# Shaping a minibinder for an MmcQ/YjbR family protein

The target is an MmcQ/YjbR family DNA-binding protein from Xanthomonadales, or possibly one domain of it.

Target sequence: MDQTTLHAWLDPLPGVSHDIKWQDDLVYMVAGKMFAVYCFQGKNHGQISFKVEETRFLELTDQPHVIPAPYMARAHWVSVLPSAAWSPAEFKKVLLHAYQLVRARLPKKTQRELGAN

Starting minibinder, 81 residues: MSNEEKLRKLLDSKLYKEALKIVEEFREEIKNVPKEELPTEDEIYASVRAALEDLGIDIEKDPKVFEVVAAAKFEARNAKQ

Backbone model:
Amino acid sequence: MDQTTLHAWLDPLPGVSHDIKWQDDLVYMVAGKMFAVYCFQGKNHGQISFKVEETRFLELTDQPHVIPAPYMARAHWVSVLPSAAWSPAEFKKVLLHAYQLVRARLPKKTQRELGAN
Amino acid sequence: MSNEEKLRKLLDSKLYKEALKIVEEFREEIKNVPKEELPTEDEIYASVRAALEDLGIDIEKDPKVFEVVAAAKFEARNAKQ
């Protein structure tokens, strides 16, 4: 997984922007709300963190190399460690789903403005 | 209404009592973290904001939520060892 692949998947989605935060993290947002983080350098290099449903949180964090996201677990974020060996297709699925989860909580007017896609 | 009155009213709200519980739990989580390993103020804000949003609290649309966020930033900064 790298920044170029994430940009290709996520930048085309309605309302998506990204920014570098906290020195080491590429943060993806929809209408200013975070839904995914890729740590591209430093202590946690290679970790990808994202929003999941509350009902999926325990299931995912029971898997090897998938942990509650540091300081974000009560918001139902998980972190997939680089050792998890997830396929690109698995990452794309969960990242697109994280986008939809966060988008669904936006104000209805904002959702309608994005909903042409 | 004074800021003290706004905070008191907010603290009595059931929804914001749950939000303040999130702040307290986060404060306990970082209480024993070494100073050099503490999250930055912006990371703390992002974490608390994300948890509040998961409860359906939109900090940008609700003036009461602004008071909760201000309290959360204060509590998180003061949770240092």
């Amino acid at each position: 997984m790298d920044q170029t692949t994430l940009h290709a998947w996520l930048d085309p989605l309605p309302g998506v922007s990204h920014d570098i935060k906290w020195q080491d993290d590429l943060v993806y947002m929809v209408a200013g709300k975070m839904f995914a983080v890729y740590c591209f350098q430093g202590k946690n290099h290679g970790q990808i963190s994202f929003k999941v449903e509350e009902t999926r949180f325990l299931e995912l964090t029971d898997q090897p190399h998938v942990i509650p996201a540091p300081y974000m677990a009560r918001a139902h974020w998980v972190s997939v460690l680089p050792s998890a060996a997830w396929s690109p297709a698995e990452f794309k699925k969960v990242l697109l789903h994280a986008y939809q989860l966060v988008r669904a909580r936006l104000p209805k007017k904002t959702q309608r403005e994005l909903g042409a896609n | 209404m004074s800021n003290e009155e706004k905070l008191r009213k907010l603290l009595d709200s059931k929804l914001y009592k749950e939000a303040l519980k999130i702040v307290e739990e986060f404060r306990e989580e970082i209480k024993n973290v070494p100073k050099e390993e503490l999250p930055t103020e912006d990371e703390i804000y992002a974490s608390v904001r994300a948890a509040l949003e998961d409860l359906g609290i939109d900090i940008e649309k609700d003036p009461k939520v602004f008071e909760v966020v201000a309290a959360a930033k204060f509590e998180a900064r003061n949770a240092k060892q």

The target's site combines aromatic side chains, including Trp22 and Tyr71, with positive ones such as Lys51, Arg74 and Arg105. Each trial alters the baseline, meaning the best design so far. All structures and outcomes here are computed predictions, untested by experiment.

## Trial 1: D54N

Consider D54N. Does it raise, lower or preserve predicted binding?

Result: It lowers it. In helix 3, binder Asp54 forms salt bridges with target Lys51 and Arg105, hydrogen-bonds to His76 and rests against Ala75. The variant cannot be placed reliably. Asparagine is similar in size but neutral, suggesting that the charge matters.

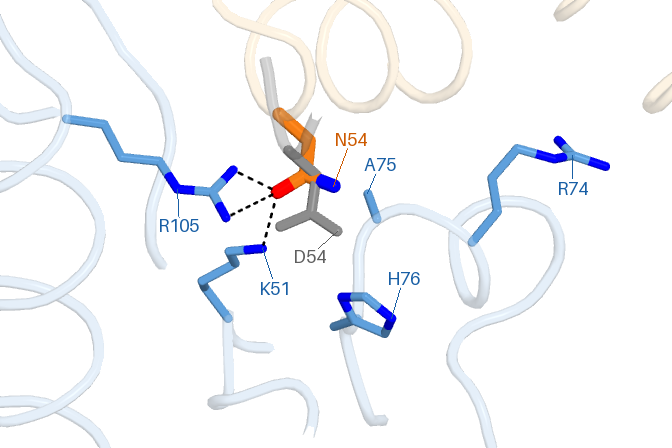
D54N, with the old side chain gray, the new one orange, and target residues including Lys51 and Arg105 blue. In every panel, a dashed line is a polar contact in that particular model; the text counts only contacts that most of the models share.

## Trial 2: D42F and E53M

What happens to predicted affinity with D42F and E53M?

Result: It falls. In helix 3, binder Asp42 grazes target Trp22, while binder Glu53 pairs with target Lys33. With both made hydrophobic, docking is uncertain. Methionine cannot keep that salt bridge, but either change could be responsible.

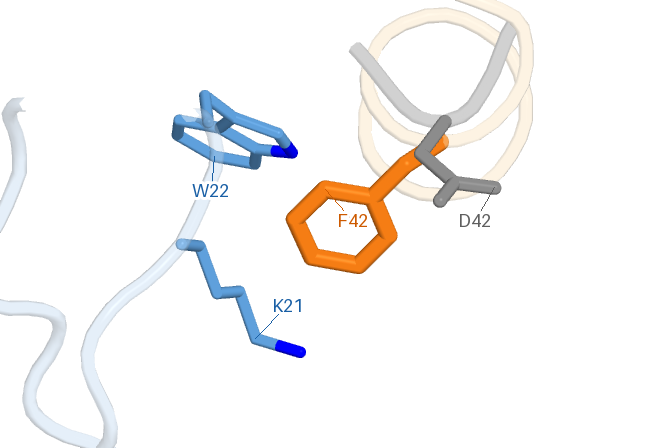
D42F near target Lys21 and Trp22, overlaid on the earlier pose.

## Trial 3: E29L and S47F

Could E29L with S47F tighten the modelled hold?

Result: No, it loosens. Binder Glu29 and Ser47 both meet target Tyr71. Leucine cannot make Glu29's salt bridge to target Arg74, and bulky phenylalanine lacks serine's hydroxyl for bonding to Tyr71's backbone. Either might explain why no dependable arrangement emerges.

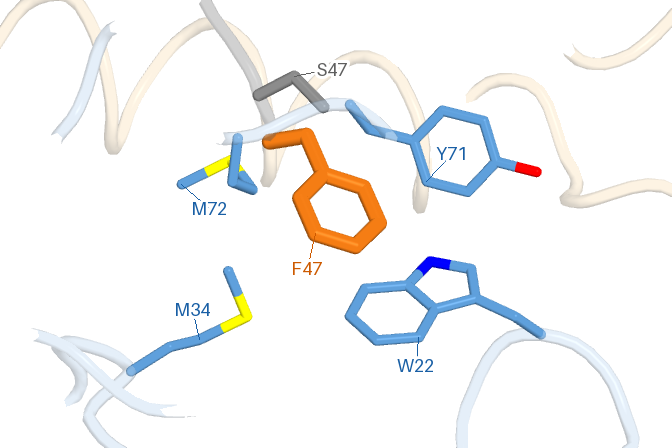
S47F among target Trp22, Met34, Tyr71 and Met72.

## Trial 4: I30Y and D54I

Does the I30Y, D54I variant outperform the baseline in predicted binding?

Result: No, it underperforms. Tyrosine enlarges binder Ile30, which touches target Tyr71 from helix 2, while D54I removes the acid facing target Lys51 and Arg105. Placement is unreliable. Lost charge would fit trial 1, though I30Y may contribute.

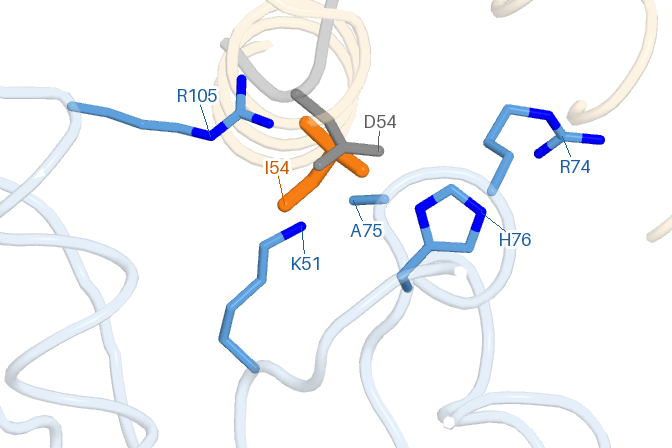
D54I near target Lys51 and Arg105, overlaid on the earlier pose.

## Trial 5: E25D and F26L

With E25D and F26L, would the modelled binder hold on more firmly?

Result: Yes, more firmly. Both helix 2 side chains shrink but keep their partners: binder Asp25 pairs with target Arg74, and binder Leu26 lies against target Tyr71. The contacts do not explain the gain. Both changes enter the baseline.

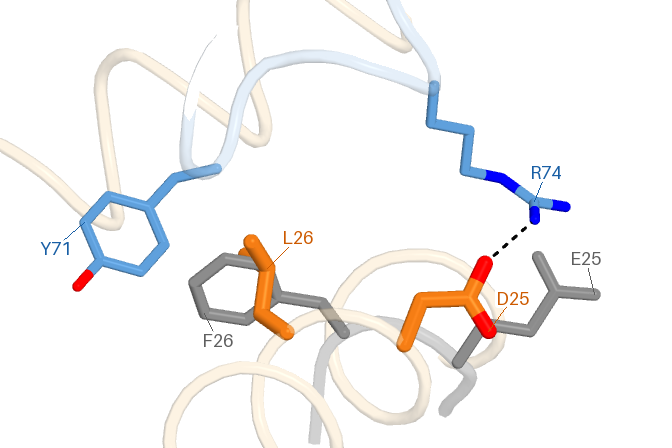
E25D and F26L beside target Tyr71 and Arg74.

## Trial 6: D42S

Following D42S, how does predicted binding compare with the baseline?

Result: It is far better. Where binder Asp42 only brushed target Trp22, serine sits against target Asp24 and hydrogen-bonds to it. A small, neutral hydroxyl plausibly suits this acidic neighbour better than another acid does.

The pose also shifts. Binder Thr40 and Glu43 engage target Lys43, which loses its salt bridge to binder Glu37. Binder Ile22 leaves target Arg74, and binder Glu29 loses a hydrogen bond to target Tyr71. D42S is carried forward.

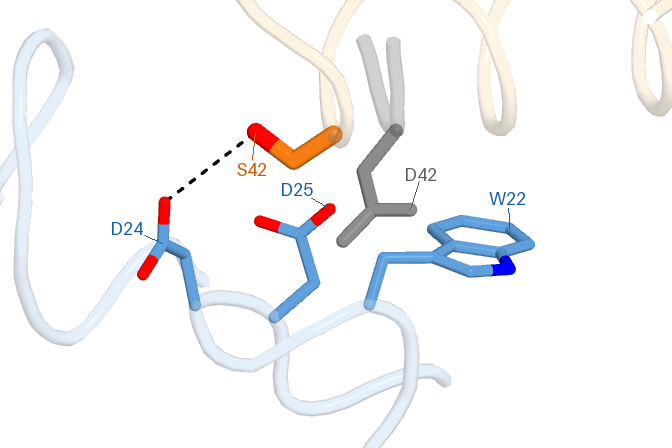
D42S near target Trp22, Asp24 and Asp25, with the old binder overlaid on the new pose.

## Trial 7: A51R

Consider A51R. Does it raise, lower or preserve computed affinity?

Result: It lowers it sharply. In helix 3, binder Ala51 just reaches target Ala75. Arginine hydrogen-bonds to the backbone of target Tyr71 but presses against positive Arg74, and binder Ser42 loses target Asp24. Repulsion and that loss may outweigh the new bonds.

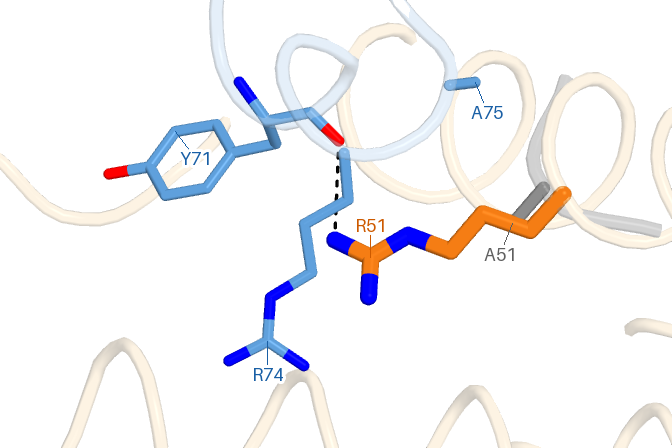
A51R beside target Tyr71, Arg74 and Ala75.

## Trial 8: E29Q and A51R

How does predicted affinity respond to E29Q with A51R?

Result: It falls steeply. Binder Glu29 rested on target Tyr71, which glutamine only skims. Binder Arg51 again meets target Arg74, and binder Ser42 loses its partner. The resemblance to trial 7 points toward arginine.

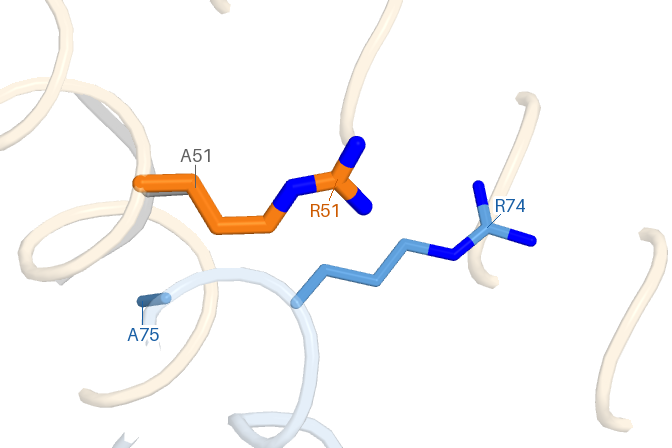
A51R beside target Arg74 and Ala75.

## Trial 9: E43H and D54E

Could E43H with D54E give a tighter predicted hold?

Result: No, a far looser one. Binder Glu43 pairs with target Lys43, hydrogen-bonds to Asn44 and touches Pro70 and Tyr71. Histidine removes its negative charge, while D54E lengthens the acid facing target Lys51 and Arg105. Docking is uncertain, and neither change is isolated.

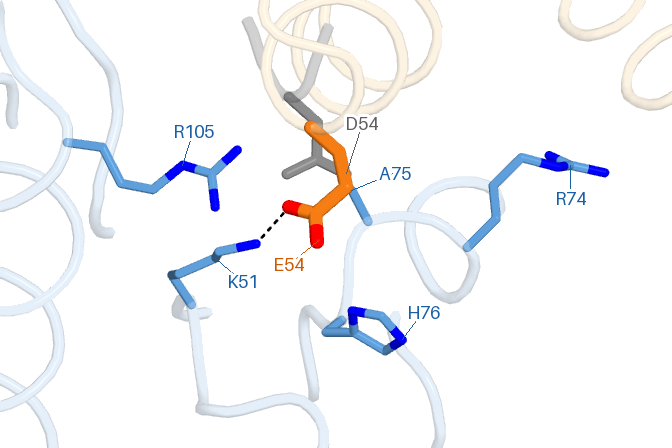
D54E near target Lys51, Ala75 and Arg105.

## Trial 10: E43Q and S47G

Does the E43Q, S47G variant beat the baseline in modelled binding?

Result: No, it falls far short. Glutamine neutralizes the partner of target Lys43, and glycine removes a side chain lying against target Tyr71. Either loss could account for the lack of a convincing complex.

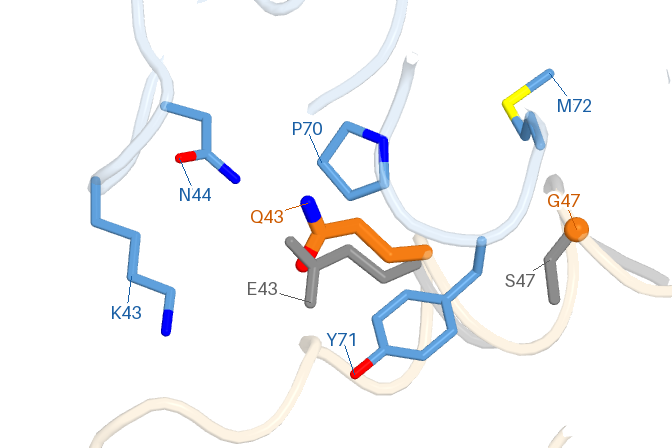
E43Q and S47G near target Lys43, Asn44 and Tyr71.

## Trial 11: K17E

With K17E, would the binder be expected to hold more firmly?

Result: No, about as firmly as before. Neither side chain at this helix 2 position steadily contacts the target, which probably makes charge reversal tolerable, although binder Ser42 loses its hydrogen bond to target Asp24. The baseline stays.

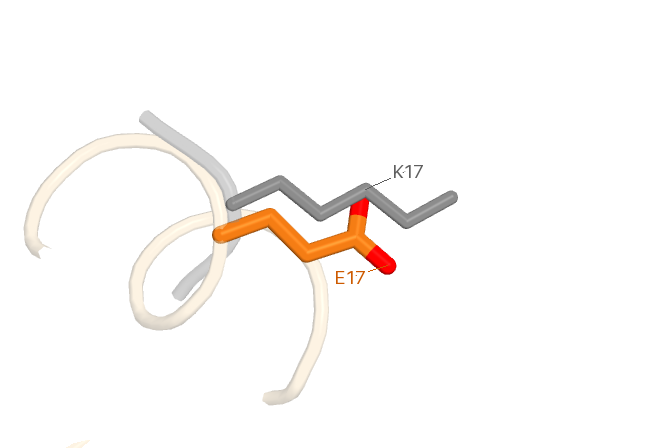
K17E, with no target residue close enough to draw.

## Trial 12: E43Q and K80R

Following E43Q and K80R, how does predicted binding compare?

Result: It is worse. Binder Gln43 keeps only target Tyr71, losing the Lys43 salt bridge and Asn44 hydrogen bond. Binder Thr40 and Ser42 also lose their partners. Binder position 80, in helix 4, has no lasting target contact either way.

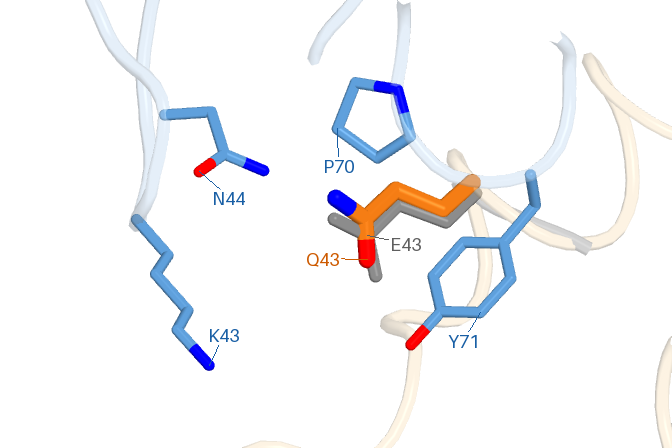
E43Q near target Lys43, Asn44, Pro70 and Tyr71.

## Trial 13: E43Q

Consider E43Q alone. Does it raise, lower or preserve predicted binding?

Result: It lowers it greatly. The binder cannot be docked reliably. Glutamine nearly matches glutamate's shape, so the charge facing target Lys43 appears important. The contacts do not explain the milder drop alongside K80R.

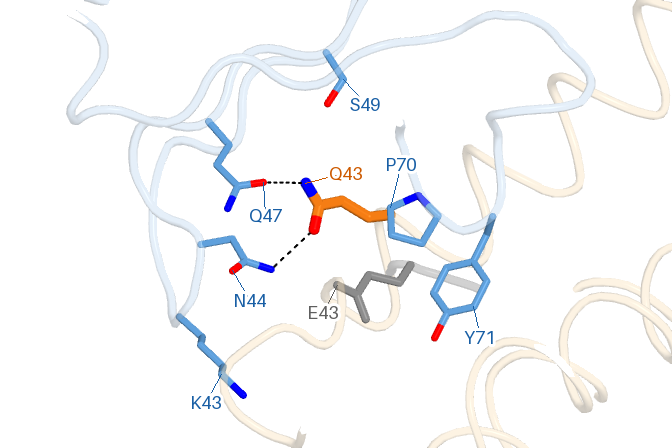
E43Q among target residues including Lys43, Asn44 and Tyr71.

## Trial 14: S47G

What does S47G alone do to predicted affinity?

Result: It falls sharply. Binder Ser47 sat against target Tyr71, whereas glycine merely grazes Tyr71 and Met72. Binder Ser42 also switches from target Asp24 to target Asp25. Glycine may both leave a gap and loosen helix 3.

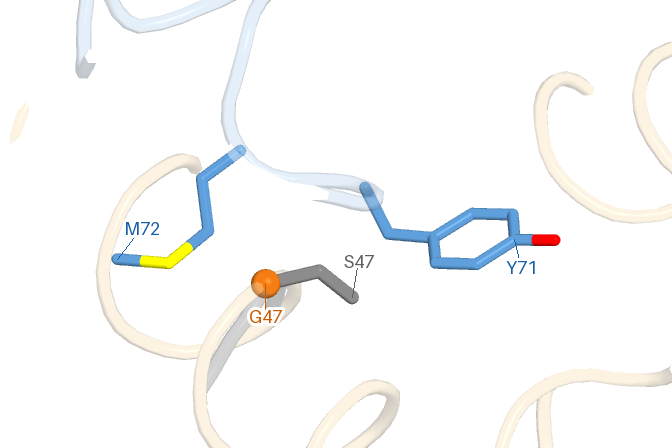
S47G beside target Tyr71 and Met72.

## Trial 15: P39I

Could P39I tighten the computed hold?

Result: No, it becomes much looser. Both side chains touch target Tyr71 from the loop before helix 3, but binder Ser42, Glu43 and Ala46 lose packing against target Asp24, Pro70 and Met72, respectively. Proline's rigidity may help position the helix.

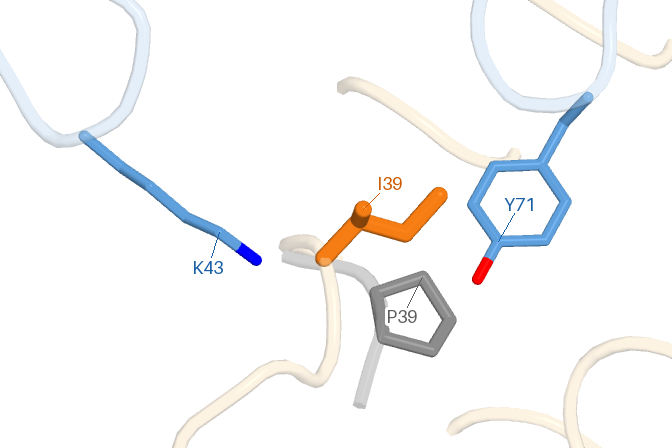
P39I near target Lys43 and Tyr71.

## Trial 16: A51R and E60K

Does the A51R, E60K variant outperform the baseline in predicted binding?

Result: No, it does far worse. Binder Arg51 again approaches positive target Arg74. In a binder loop, Glu60 brushed target Gly32, while lysine finds no steady partner. A51R alone caused a large drop, so E60K's share is unclear.

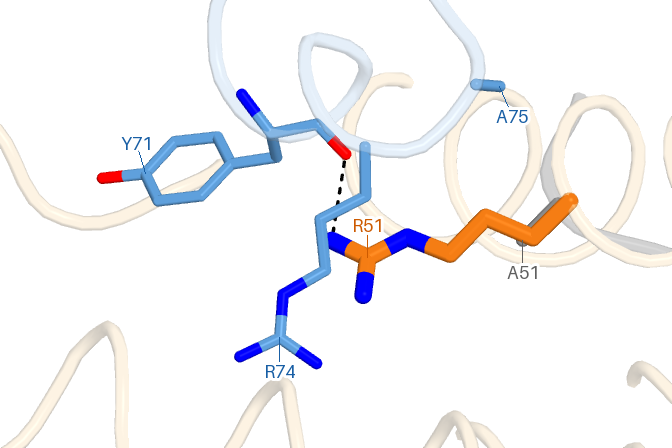
A51R near target Tyr71, Arg74 and Ala75.

## Trial 17: E36G and E60K

With E36G and E60K, would the modelled hold be firmer?

Result: No, far less firm. Binder loop position 36 has no steady target contact before or after, and position 60 still only skims target Gly32. Contacts offer no explanation, though a floppier loop or reduced negative charge might matter.

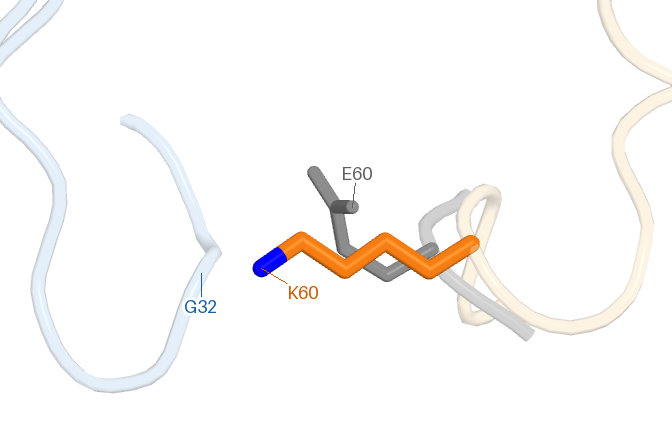
E60K beside target Gly32.

## What this target wants

The best design comes from trial 6 and carries E25D, F26L and D42S. Its predicted binding is far better than the starting design's, with a confidently modelled interface.

Final sequence: MSNEEKLRKLLDSKLYKEALKIVEDLREEIKNVPKEELPTESEIYASVRAALEDLGIDIEKDPKVFEVVAAAKFEARNAKQ

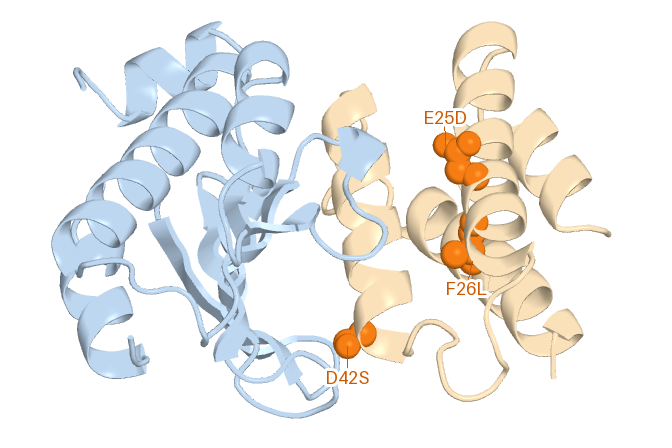
The final complex, with the target pale blue, the binder pale orange, and E25D, F26L and D42S as orange spheres.

The predictions favor an interface carried by helix 3, with acids facing positive target residues: binder Glu43 toward Lys43, and binder Asp54 toward Lys51 and Arg105. From helix 2, binder Asp25 adds a bridge to target Arg74. Beside target Asp24, neutral serine is preferred to aspartate at binder position 42.

Binder Leu26, Glu29, Pro39 and Ser47 surround target Tyr71, while the binder's small Ala46 and Ala50 fit against target Met72. The predictions favor keeping binder position 39 rigid and position 47 small and polar. They argue against neutralizing binder Glu43 or Asp54, putting glycine at 47, or placing arginine at 51 beside target Arg74.